Scientist: How does a binder grip a surface that is greasy in the middle and studded with positive charge? The target is a helix-turn-helix domain-containing protein from Enterobacteriaceae, and the binder is a nanobody. Structures and binding effects alike are computed here, not measured. Both chains are numbered sequentially along these sequences.
Target: MDWIESDLSRRMTSAEVGQRAGYTRWHLQRLFKQVTGYTLVGYIRGRRMTVASELLRNSSLSIFDIHIQVGYDYGATFCYAFKQYFGMSASAFRNSNSDFSSKLIPPLR
Starting binder: QVQLQESGGGLVQAGGSLRLSCAASGSISRILVAGWYRQAPGKQREFVAISVLDATIYAGSVKGRFTISRDNAKNTVYLQMNSLEPEDTAVYYCNVFSLFGDYWGQGTQVTVSA

In silico complex, binder last:
Amino acid sequence: MDWIESDLSRRMTSAEVGQRAGYTRWHLQRLFKQVTGYTLVGYIRGRRMTVASELLRNSSLSIFDIHIQVGYDYGATFCYAFKQYFGMSASAFRNSNSDFSSKLIPPLR
Amino acid sequence: QVQLQESGGGLVQAGGSLRLSCAASGSISRILVAGWYRQAPGKQREFVAISVLDATIYAGSVKGRFTISRDNAKNTVYLQMNSLEPEDTAVYYCNVFSLFGDYWGQGTQVTVSA
């Protein structure tokens, strides 16, 4: 915690102007991981995929509607990410009874 | 679509206090990361404060004077600014990461007169 605060303080100097956003984002992701045990990006991706998997099996929503609800701008991006995460398409997932509990990420607190 | 609305800015004399608020105008999931940034005229936007769950960090120039807090039930983020200095004059922006998006407010002007 101490070194993060020191580095962010130094980021407020004129020498840091061109890289401020990237530097702050890196420290933010480290802080998030320290507090939660997940990277910010990994948590968001895992939670979105977990919610999508729940909607696929517990609702009749279309895959189109699901990708919107879990925060993807494009269906193709969602379908690719889903298949990468679970190893099968969203359609196949909906129609299977396979257990993926080990890949599911619970909500914080 | 979700919009963040900042409020509480204005004109204050040096040594005074202001409390900024930032409320979501739509449905968002739990706030994962909340932050305040500021941009003075002719300068780049700079970090002021960040909150992740119970952990907070501050820019050195505001540490001890500013306090970030949030109310997760109201999806509202606050910045208490005490002992204000003319160098704190800037547009202050709220930033929230939630599960479904990275949101920014439109900014609120804070002006600290000598």

Colleague: On the target, Leu28, Leu31, Phe32, Val35, Leu40, Tyr43 and Ile44 offer nonpolar surface on helices, with Arg25, Arg30, Arg47 and Arg48 among them. In the starting model, binder Leu32 and Val33 in CDR1, Ile50, Val52, Leu53 and Ile57 in CDR2, and Phe97, Leu99 and Phe100 in CDR3 meet that region.

Scientist: The first step is Val33His + Phe100Met, in CDR1 and CDR3. Does it leave the target bound more firmly than the incumbent, the starting design, does?

Colleague: No, less firmly, by prediction. The incumbent's Val33 packs against target Leu28 and Phe32, and its Phe100 against target Val70. The variant has no reliable modelled pose, so its contacts can't explain the loss. Histidine's polarity may suit that greasy patch poorly. The incumbent stays.

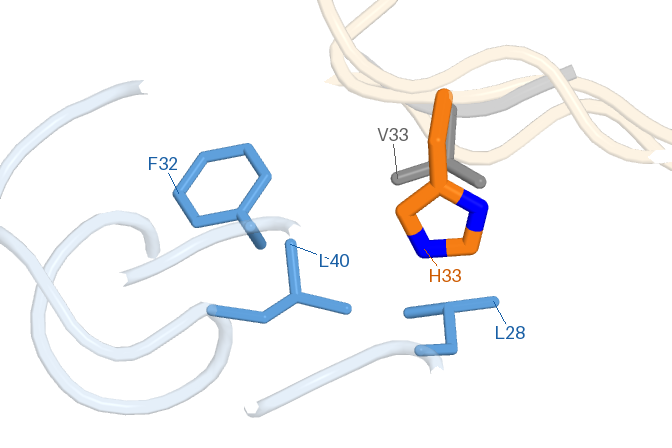
Close-up of Val33His, laid onto the earlier pose, near target Leu28, Phe32 and Leu40; old side chain gray, new one orange, target residues blue. Each close-up shows one of several predicted models, with close polar atoms joined by dashes; the description keeps to bonds found in a majority of the models.

Scientist: What is the expected affinity change for Ile50Ala + Phe97Ile, in CDR2 and CDR3?

Colleague: A large predicted increase. Ala50 still packs on target Leu28, as Ile50 did. Phe97 touches target Arg25, Leu28 and Leu40; Ile97 keeps only Leu40. The pose shifts, with binder Leu32 gaining target Leu40 and Val33 losing target Phe32. Perhaps the smaller nonpolar side chains let the surfaces settle together better. This variant becomes the incumbent.

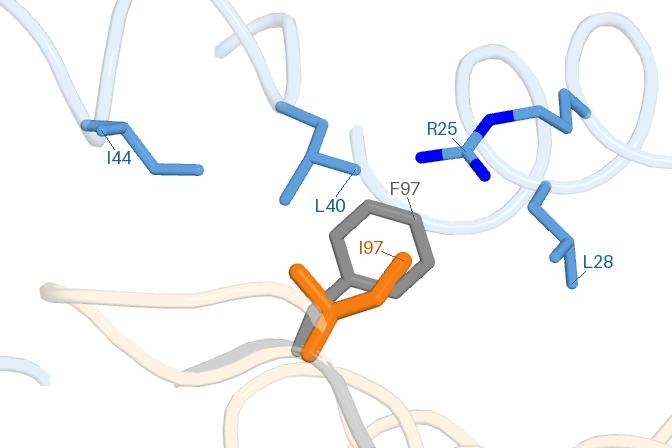
Close-up of Phe97Ile with target Arg25, Leu28, Leu40 and Ile44.

Scientist: What is the net effect on binding when the incumbent is altered to give Arg30Gly + Ala50Val, in CDR1 and CDR2?

Colleague: No net effect is predicted. Binder Arg30 packs on target Leu108 and its side chain hydrogen-bonds to that residue's backbone; Gly30 makes no steady contact. Val50 only grazes target Tyr23, Leu28 and Leu31. Val33 regains target Phe32, but Leu32 loses target Leu40 and binder Asp102 comes near target Asp7, a like charge. These changes may roughly cancel. The incumbent stays.

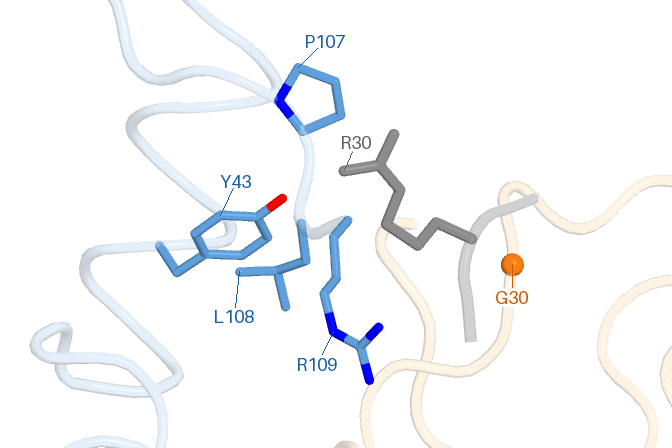
Close-up of Arg30Gly with target Tyr43, Pro107, Leu108 and Arg109.

Scientist: Would you expect Leu32Trp + Ala55Leu, in CDR1 and CDR2, to destabilise the complex?

Colleague: Yes, severely, according to the prediction. In the incumbent, Leu32 packs on target Leu40, Tyr43 and Ile44, and Ala55 on target Leu31. With both substitutions the model finds no trustworthy pose. Both new side chains are bulkier, so crowding is a plausible reason. The incumbent stays.

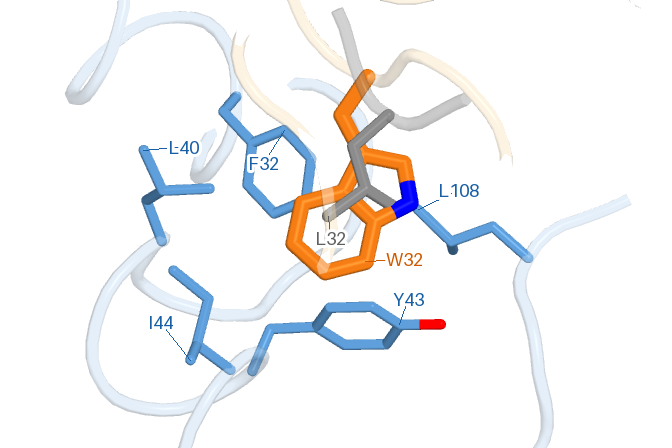
Close-up of Leu32Trp with target Phe32, Leu40, Tyr43, Ile44 and Leu108.

Scientist: Now Leu32Trp + Val52Phe, again in CDR1 and CDR2. Is the target held more firmly than by the incumbent?

Colleague: No, far less firmly, the prediction says. Val52 normally packs against target Leu31, Phe32 and Val35, beside Leu32's own patch. Again no dependable pose emerges. Two larger aromatic groups may be too much for this space, though the pair can't say which matters more. The incumbent stays.

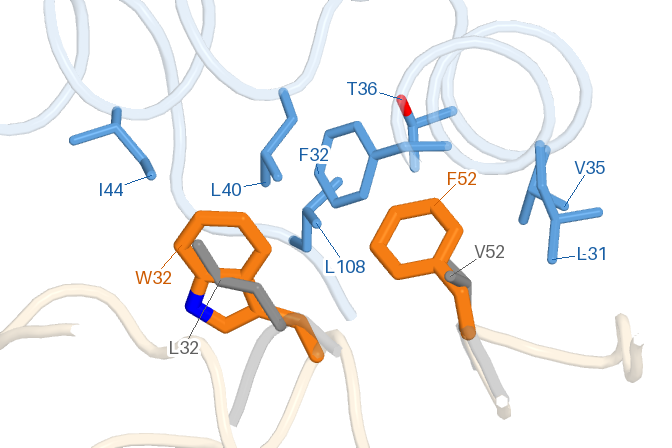
Close-up of Leu32Trp + Val52Phe, laid onto the earlier pose, near target Leu31, Phe32, Val35, Thr36, Leu40, Ile44 and Leu108.

Scientist: What affinity change is expected for Leu32Ile + Leu53Ile, in the same two loops?

Colleague: A predicted decrease. Ile32 packs on target Phe32 and Tyr43 but gives up Leu40 and Ile44. Ile53 keeps Leu53's packing on target Val35 and adds Leu108. Binder Val33 loses target Leu40. The side chains remain nonpolar, so the altered shape at position 32 may be what costs contact. The incumbent stays.

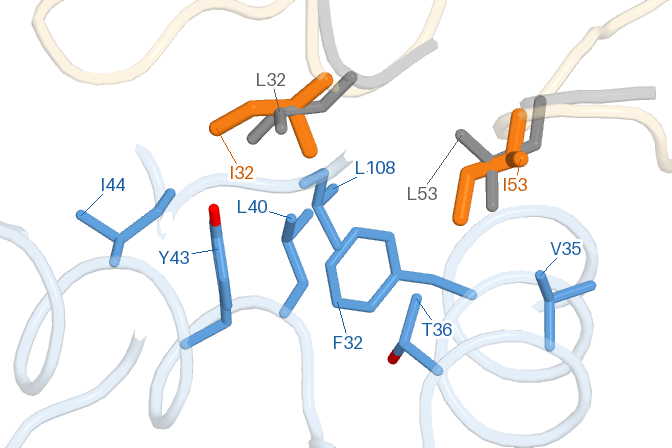
Close-up of Leu32Ile + Leu53Ile with target Phe32, Val35, Thr36, Leu40, Tyr43, Ile44 and Leu108.

Scientist: What is the net effect of altering the incumbent to Gly101Leu + Asp102Glu, both in CDR3?

Colleague: A net loss in predicted binding. Gly101 merely brushes target Arg48, and Leu101 finds no steady partner. Glu102 keeps Asp102's salt bridge with target Arg25 and adds packing and a hydrogen bond to target Trp3. Phe100 gains a backbone hydrogen bond to target Arg48, while Leu99 loses its packing there. Those contacts don't account for the loss; an unpartnered greasy Leu101 might contribute. The incumbent stays.

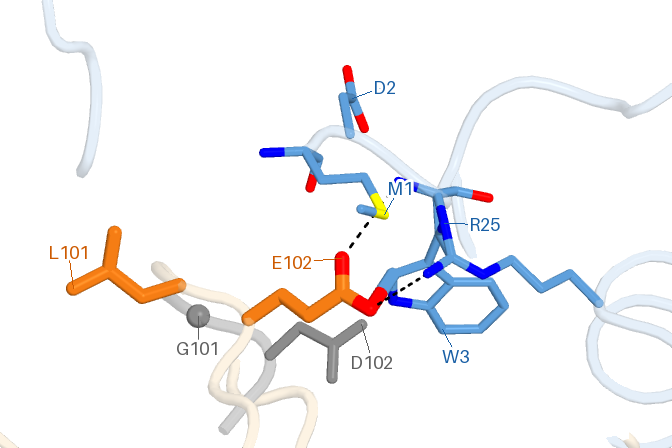
Close-up of Gly101Leu + Asp102Glu with target Met1, Asp2, Trp3 and Arg25.

Scientist: Does Leu32Gly + Ile97Leu, in CDR1 and CDR3, destabilise the complex?

Colleague: Yes, it is predicted to. Gly32 only skims target Ile44 and Arg48, and Leu97 packs on target Arg25 instead of Leu40. The whole pose differs, so the contacts aren't a like-for-like comparison. Still, glycine has no side chain to fill Leu32's greasy patch. The incumbent stays.

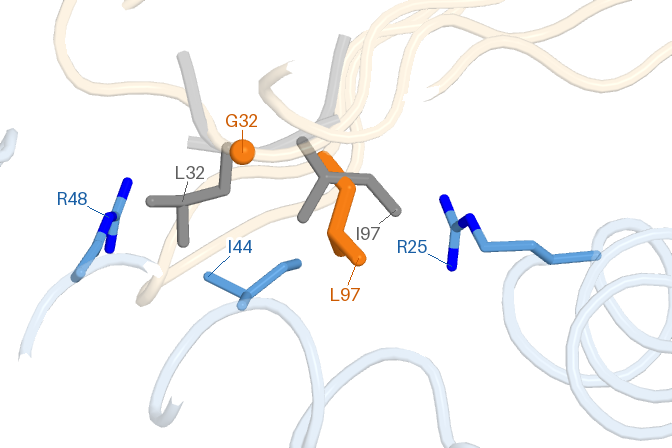
Close-up of Leu32Gly + Ile97Leu, the old binder laid onto the new pose, with target Arg25, Ile44 and Arg48.

Scientist: I'm curious whether Leu32Ile + Val52Leu, in CDR1 and CDR2, binds more firmly than the incumbent.

Colleague: No, much less firmly, on the model's estimate. The replaced residues pack on target Leu40, Tyr43 and Ile44, and on Leu31, Phe32 and Val35, respectively. No reliable pose replaces that arrangement, so the contacts can't say why. Both substitutions stay nonpolar, which suggests that greasiness alone isn't enough. The incumbent stays.

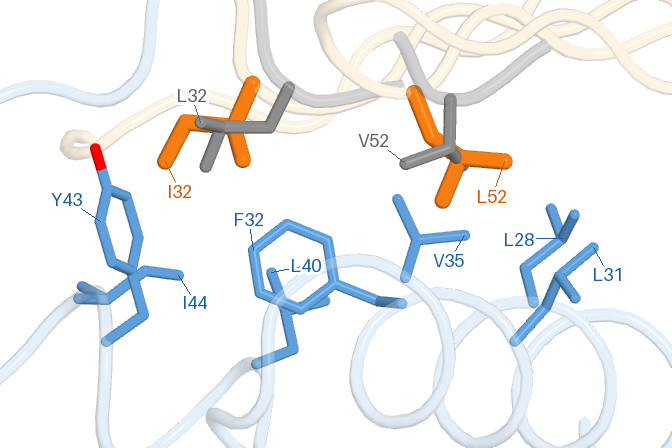
Close-up of Leu32Ile + Val52Leu with target Leu28, Leu31, Phe32, Val35, Leu40, Tyr43 and Ile44.

Scientist: What is the expected affinity change for Leu32Arg + Ser98Arg, in CDR1 and CDR3?

Colleague: A decrease, by prediction. The pose differs: Arg32 packs on target Gly71 and lies near target Arg48, while Arg98 packs on target Trp3. Ser98 had only grazed target Ile44. Putting positive charge beside a target arginine is probably unfavorable, and Leu32's greasy contacts are gone. The incumbent stays.

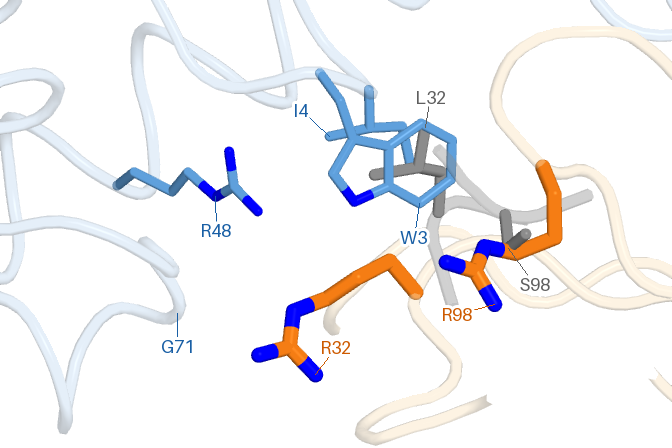
Close-up of Leu32Arg + Ser98Arg, the old binder laid onto the new pose, with target Trp3, Ile4, Arg48 and Gly71.

Scientist: And the net effect of Ala55Val + Asp102Tyr, in CDR2 and CDR3?

Colleague: A net loss, as modelled. Val55 packs on target Val35 instead of Leu31. Tyr102 packs on target Arg25 but cannot replace Asp102's salt bridge. In the shifted pose, Val33 gains target Phe32, and framework Tyr37 gains packing on target Leu28 and a hydrogen bond to His27. Against that, Leu32 and Val33 lose target Leu40, and Ala50 loses Leu28. Losing the negative charge may matter. The incumbent stays.

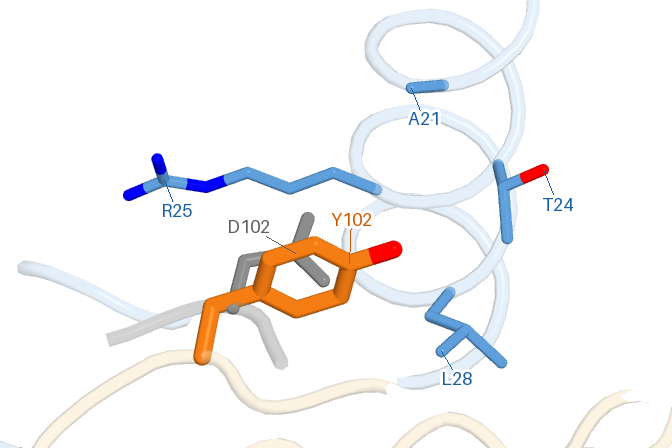
Close-up of Asp102Tyr, the old binder laid onto the new pose, with target Ala21, Thr24, Arg25 and Leu28.

Scientist: Would Leu99Arg + Asp102Thr, both in CDR3, destabilise the complex?

Colleague: Yes, that is the prediction. Leu99 packs on target Ile44, Arg47 and Arg48 and makes a backbone hydrogen bond to Arg48. In a different pose, Arg99 instead packs on target Trp3 and forms a salt bridge with target Asp73. Thr102 has no steady contact, so the salt bridge to target Arg25 goes. The new ion pair may not repay what is lost. The incumbent stays.

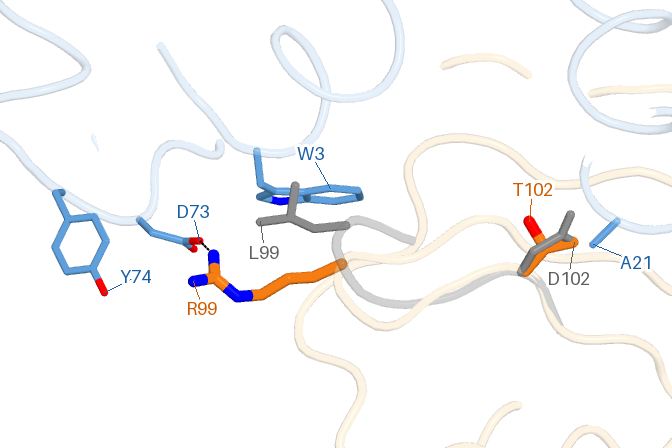
Close-up of Leu99Arg + Asp102Thr, the old binder laid onto the new pose, with target Trp3, Ala21, Asp73 and Tyr74.

Scientist: Does Ile57Glu + Phe100Leu, in CDR2 and CDR3, leave the target bound more firmly than the incumbent does?

Colleague: Yes, more firmly, by prediction. Ile57 packs on target Leu31; Glu57 instead packs on target His27 and forms a salt bridge with target Arg30. Leu100 grazes target Arg48, Gln69, Val70 and Gly71, where Phe100 packed on the last two. Val33 gains target Phe32 and framework Phe47 gains His27, while Leu32 loses Leu40. Glu57's opposite charge likely helps, though the pair isn't separated. This is the new incumbent.

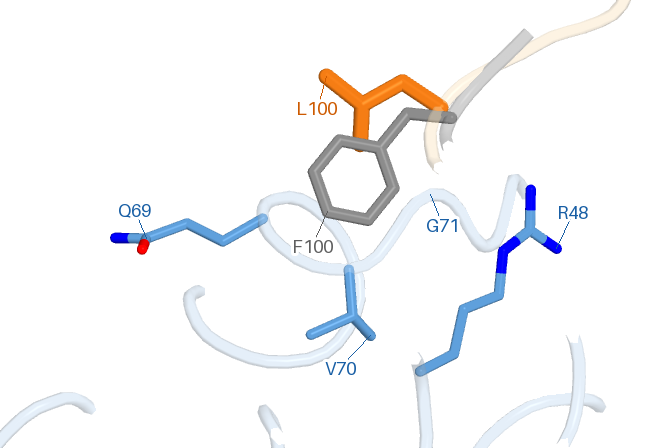
Close-up of Phe100Leu with target Arg48, Gln69, Val70 and Gly71.

Scientist: What affinity change is expected for Val33Trp + Ala55Arg, in CDR1 and CDR2?

Colleague: A decrease, on prediction. Val33 packs on target Leu28, Phe32 and Leu40; Trp33 keeps Leu28, adds Leu31 and loses the other two. Arg55 packs on target Val35, which Ala55 only grazed along with Leu31. Leu53 gains target Arg109, but Glu57 loses its packing on His27 and binder Asp102 nears target Asp7, a like charge. Tryptophan's bulk may disturb the fit. The incumbent stays.

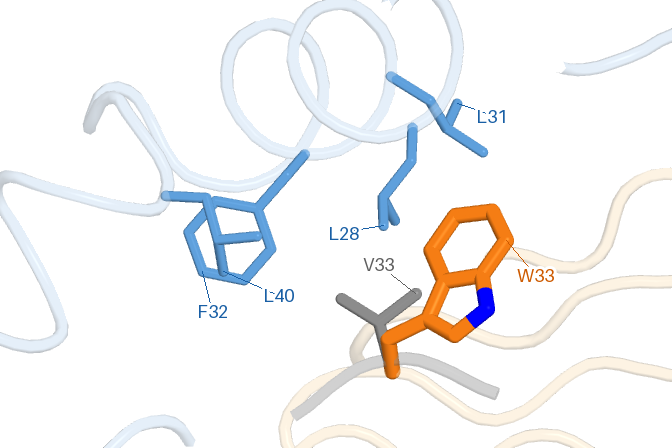
Close-up of Val33Trp with target Leu28, Leu31, Phe32 and Leu40.

Scientist: What is the net effect of Arg30Pro + Asp102Glu, in CDR1 and CDR3?

Colleague: None to speak of, in the prediction. Pro30 loses Arg30's packing and hydrogen bond at target Leu108. Glu102 retains the salt bridge with target Arg25 and adds packing on Trp3. Glu57 gains a hydrogen bond to target His27 and Ile97 packs on Trp3, but Val33 loses Leu40. Keeping the acid's charge may help hold things level. The incumbent stays.

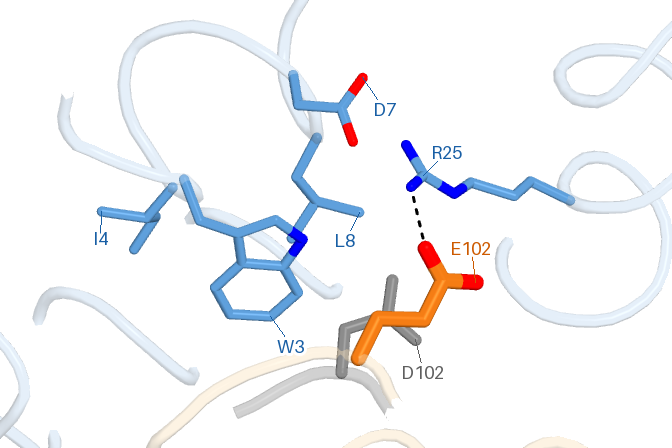
Close-up of Asp102Glu with target Trp3, Ile4, Asp7, Leu8 and Arg25.

Scientist: Would Arg30Pro + Asp54Glu, in CDR1 and CDR2, destabilise the complex?

Colleague: No, predicted stability stays about the same. Arg30's contacts with target Leu108 vanish again. Asp54 has no steady contact, and Glu54 just reaches target Arg109. Arg30's contribution may be small, or the faint new contact between opposite charges may offset it. The incumbent stays.

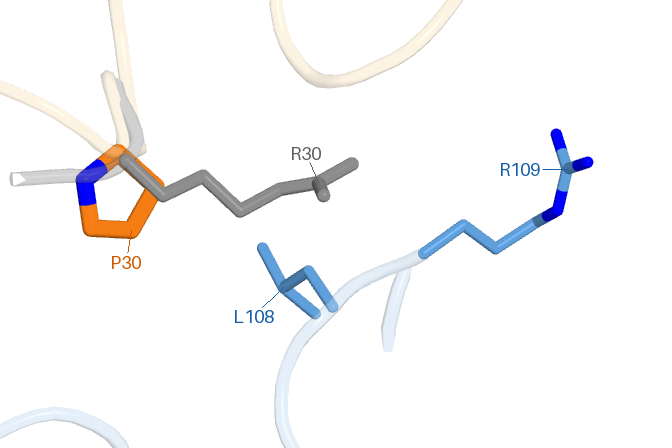
Close-up of Arg30Pro with target Leu108 and Arg109.

Scientist: Is Ile31Met + Leu99Ile, in CDR1 and CDR3, expected to bind more firmly than the incumbent?

Colleague: Yes, more firmly, as predicted. Yet neither Ile31 nor Met31 has a steady target contact. Ile99 keeps Leu99's packing on target Arg47 and its backbone hydrogen bond to Arg48, but loses packing on Ile44 and Arg48. The contacts don't explain the gain, and nothing separates the two substitutions. The pair is carried forward as the new incumbent.

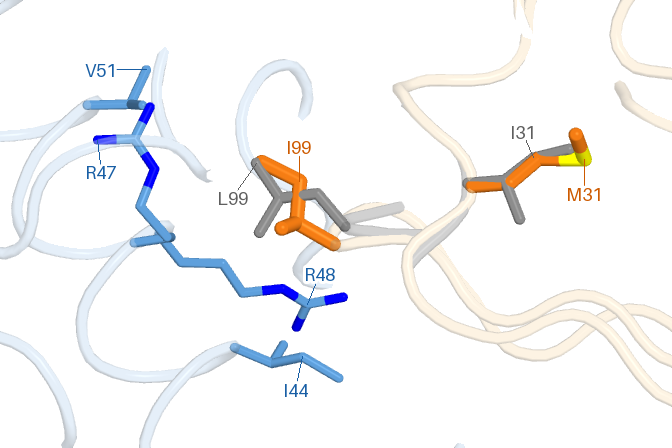
Close-up of Ile31Met + Leu99Ile with target Ile44, Arg47, Arg48 and Val51.

Scientist: What is the expected affinity change for Ser98Thr + Gly101Asp, both in CDR3?

Colleague: None to speak of, by prediction. Thr98 grazes target Ile44 just as Ser98 does. Asp101 lightly touches target Trp3 as well as Arg48, which Gly101 already met. Leu100 gains a backbone hydrogen bond to Arg48, while Ile97 loses target Leu40. Small gains and losses may offset each other. The incumbent stays.

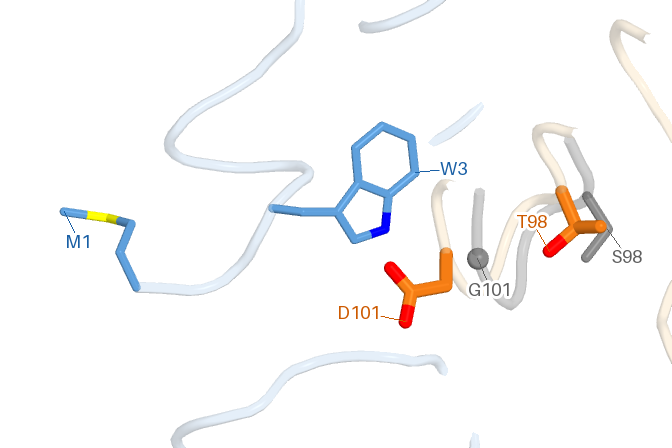
Close-up of Ser98Thr + Gly101Asp with target Met1 and Trp3.

Scientist: What is the net effect of Val52Pro + Ile97Leu, in CDR2 and CDR3?

Colleague: A large net loss in predicted binding. Pro52 keeps target Leu31 and Phe32 and adds Leu28, but loses Val35. Leu97 keeps Leu40 and adds Trp3, Ile4 and Ile44; Ile99 also gains Ile44. Three framework contacts disappear: Tyr37 with target Leu28, Phe47 with His27, and Trp104 with Arg25. The contact changes are mixed and don't explain so large a drop. The incumbent stays.

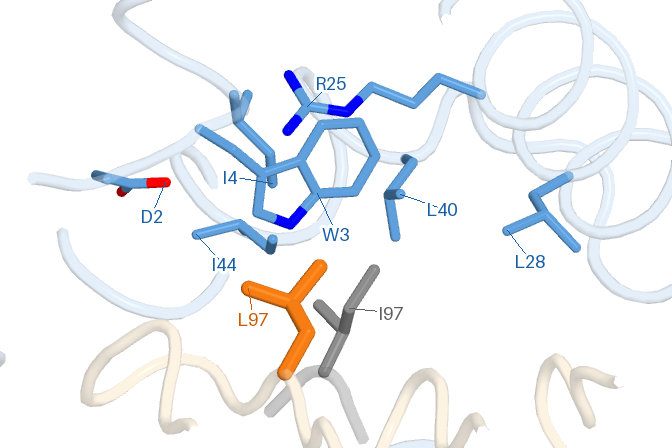
Close-up of Ile97Leu with target Asp2, Trp3, Ile4, Arg25, Leu28, Leu40 and Ile44.

Scientist: So which design stands at the end?

Colleague: The one carrying Ile31Met, Ile50Ala, Ile57Glu, Phe97Ile, Leu99Ile and Phe100Leu, predicted to bind far better than the start.
Final binder: QVQLQESGGGLVQAGGSLRLSCAASGSISRMLVAGWYRQAPGKQREFVAASVLDATEYAGSVKGRFTISRDNAKNTVYLQMNSLEPEDTAVYYCNVISILGDYWGQGTQVTVSA

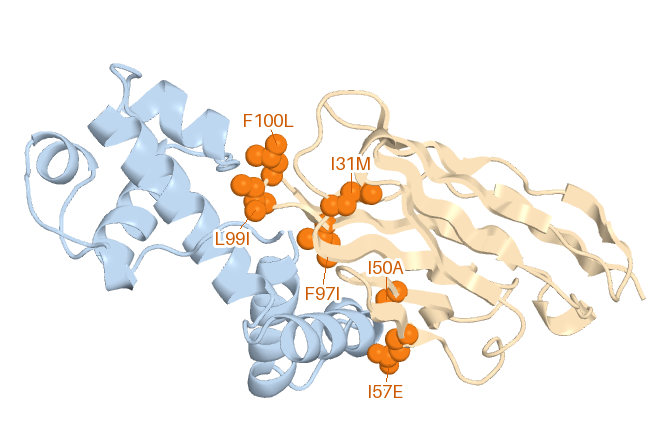
The whole final complex, target pale blue and binder pale orange, with side chains that differ from the start as orange spheres.

Scientist: What does this target want from a binder?

Colleague: The predictions favor a closely matched nonpolar core with acids placed at its arginines. In CDR1, keep Leu32 and Val33: tryptophan, isoleucine, glycine and arginine at 32, and histidine and tryptophan at 33, all appear in losing pairs. In CDR2, Val52 looks equally exacting, since phenylalanine, leucine and proline each accompany a large loss. Small Ala50 works, with valine about level, and Ala55 is best left small. Leu53 adds nonpolar contact with Val35 and Leu108.

Scientist: And the charges and CDR3?

Colleague: Glu57 pairs with target Arg30, and Asp102 with target Arg25. Glutamate at 102 can also make that bridge, but tyrosine and threonine lose it. Ile97 is favored over leucine, and position 99 wants a nonpolar side chain, isoleucine in the best design. Leu100 is favored too, though its own effect is unresolved. Binder Arg30 seems replaceable. Avoid added bulk in the core, positive charge near target Arg48, and losing the acid at 102. Nearly every substitution was tested in a pair, so these remain leanings about positions, not proof.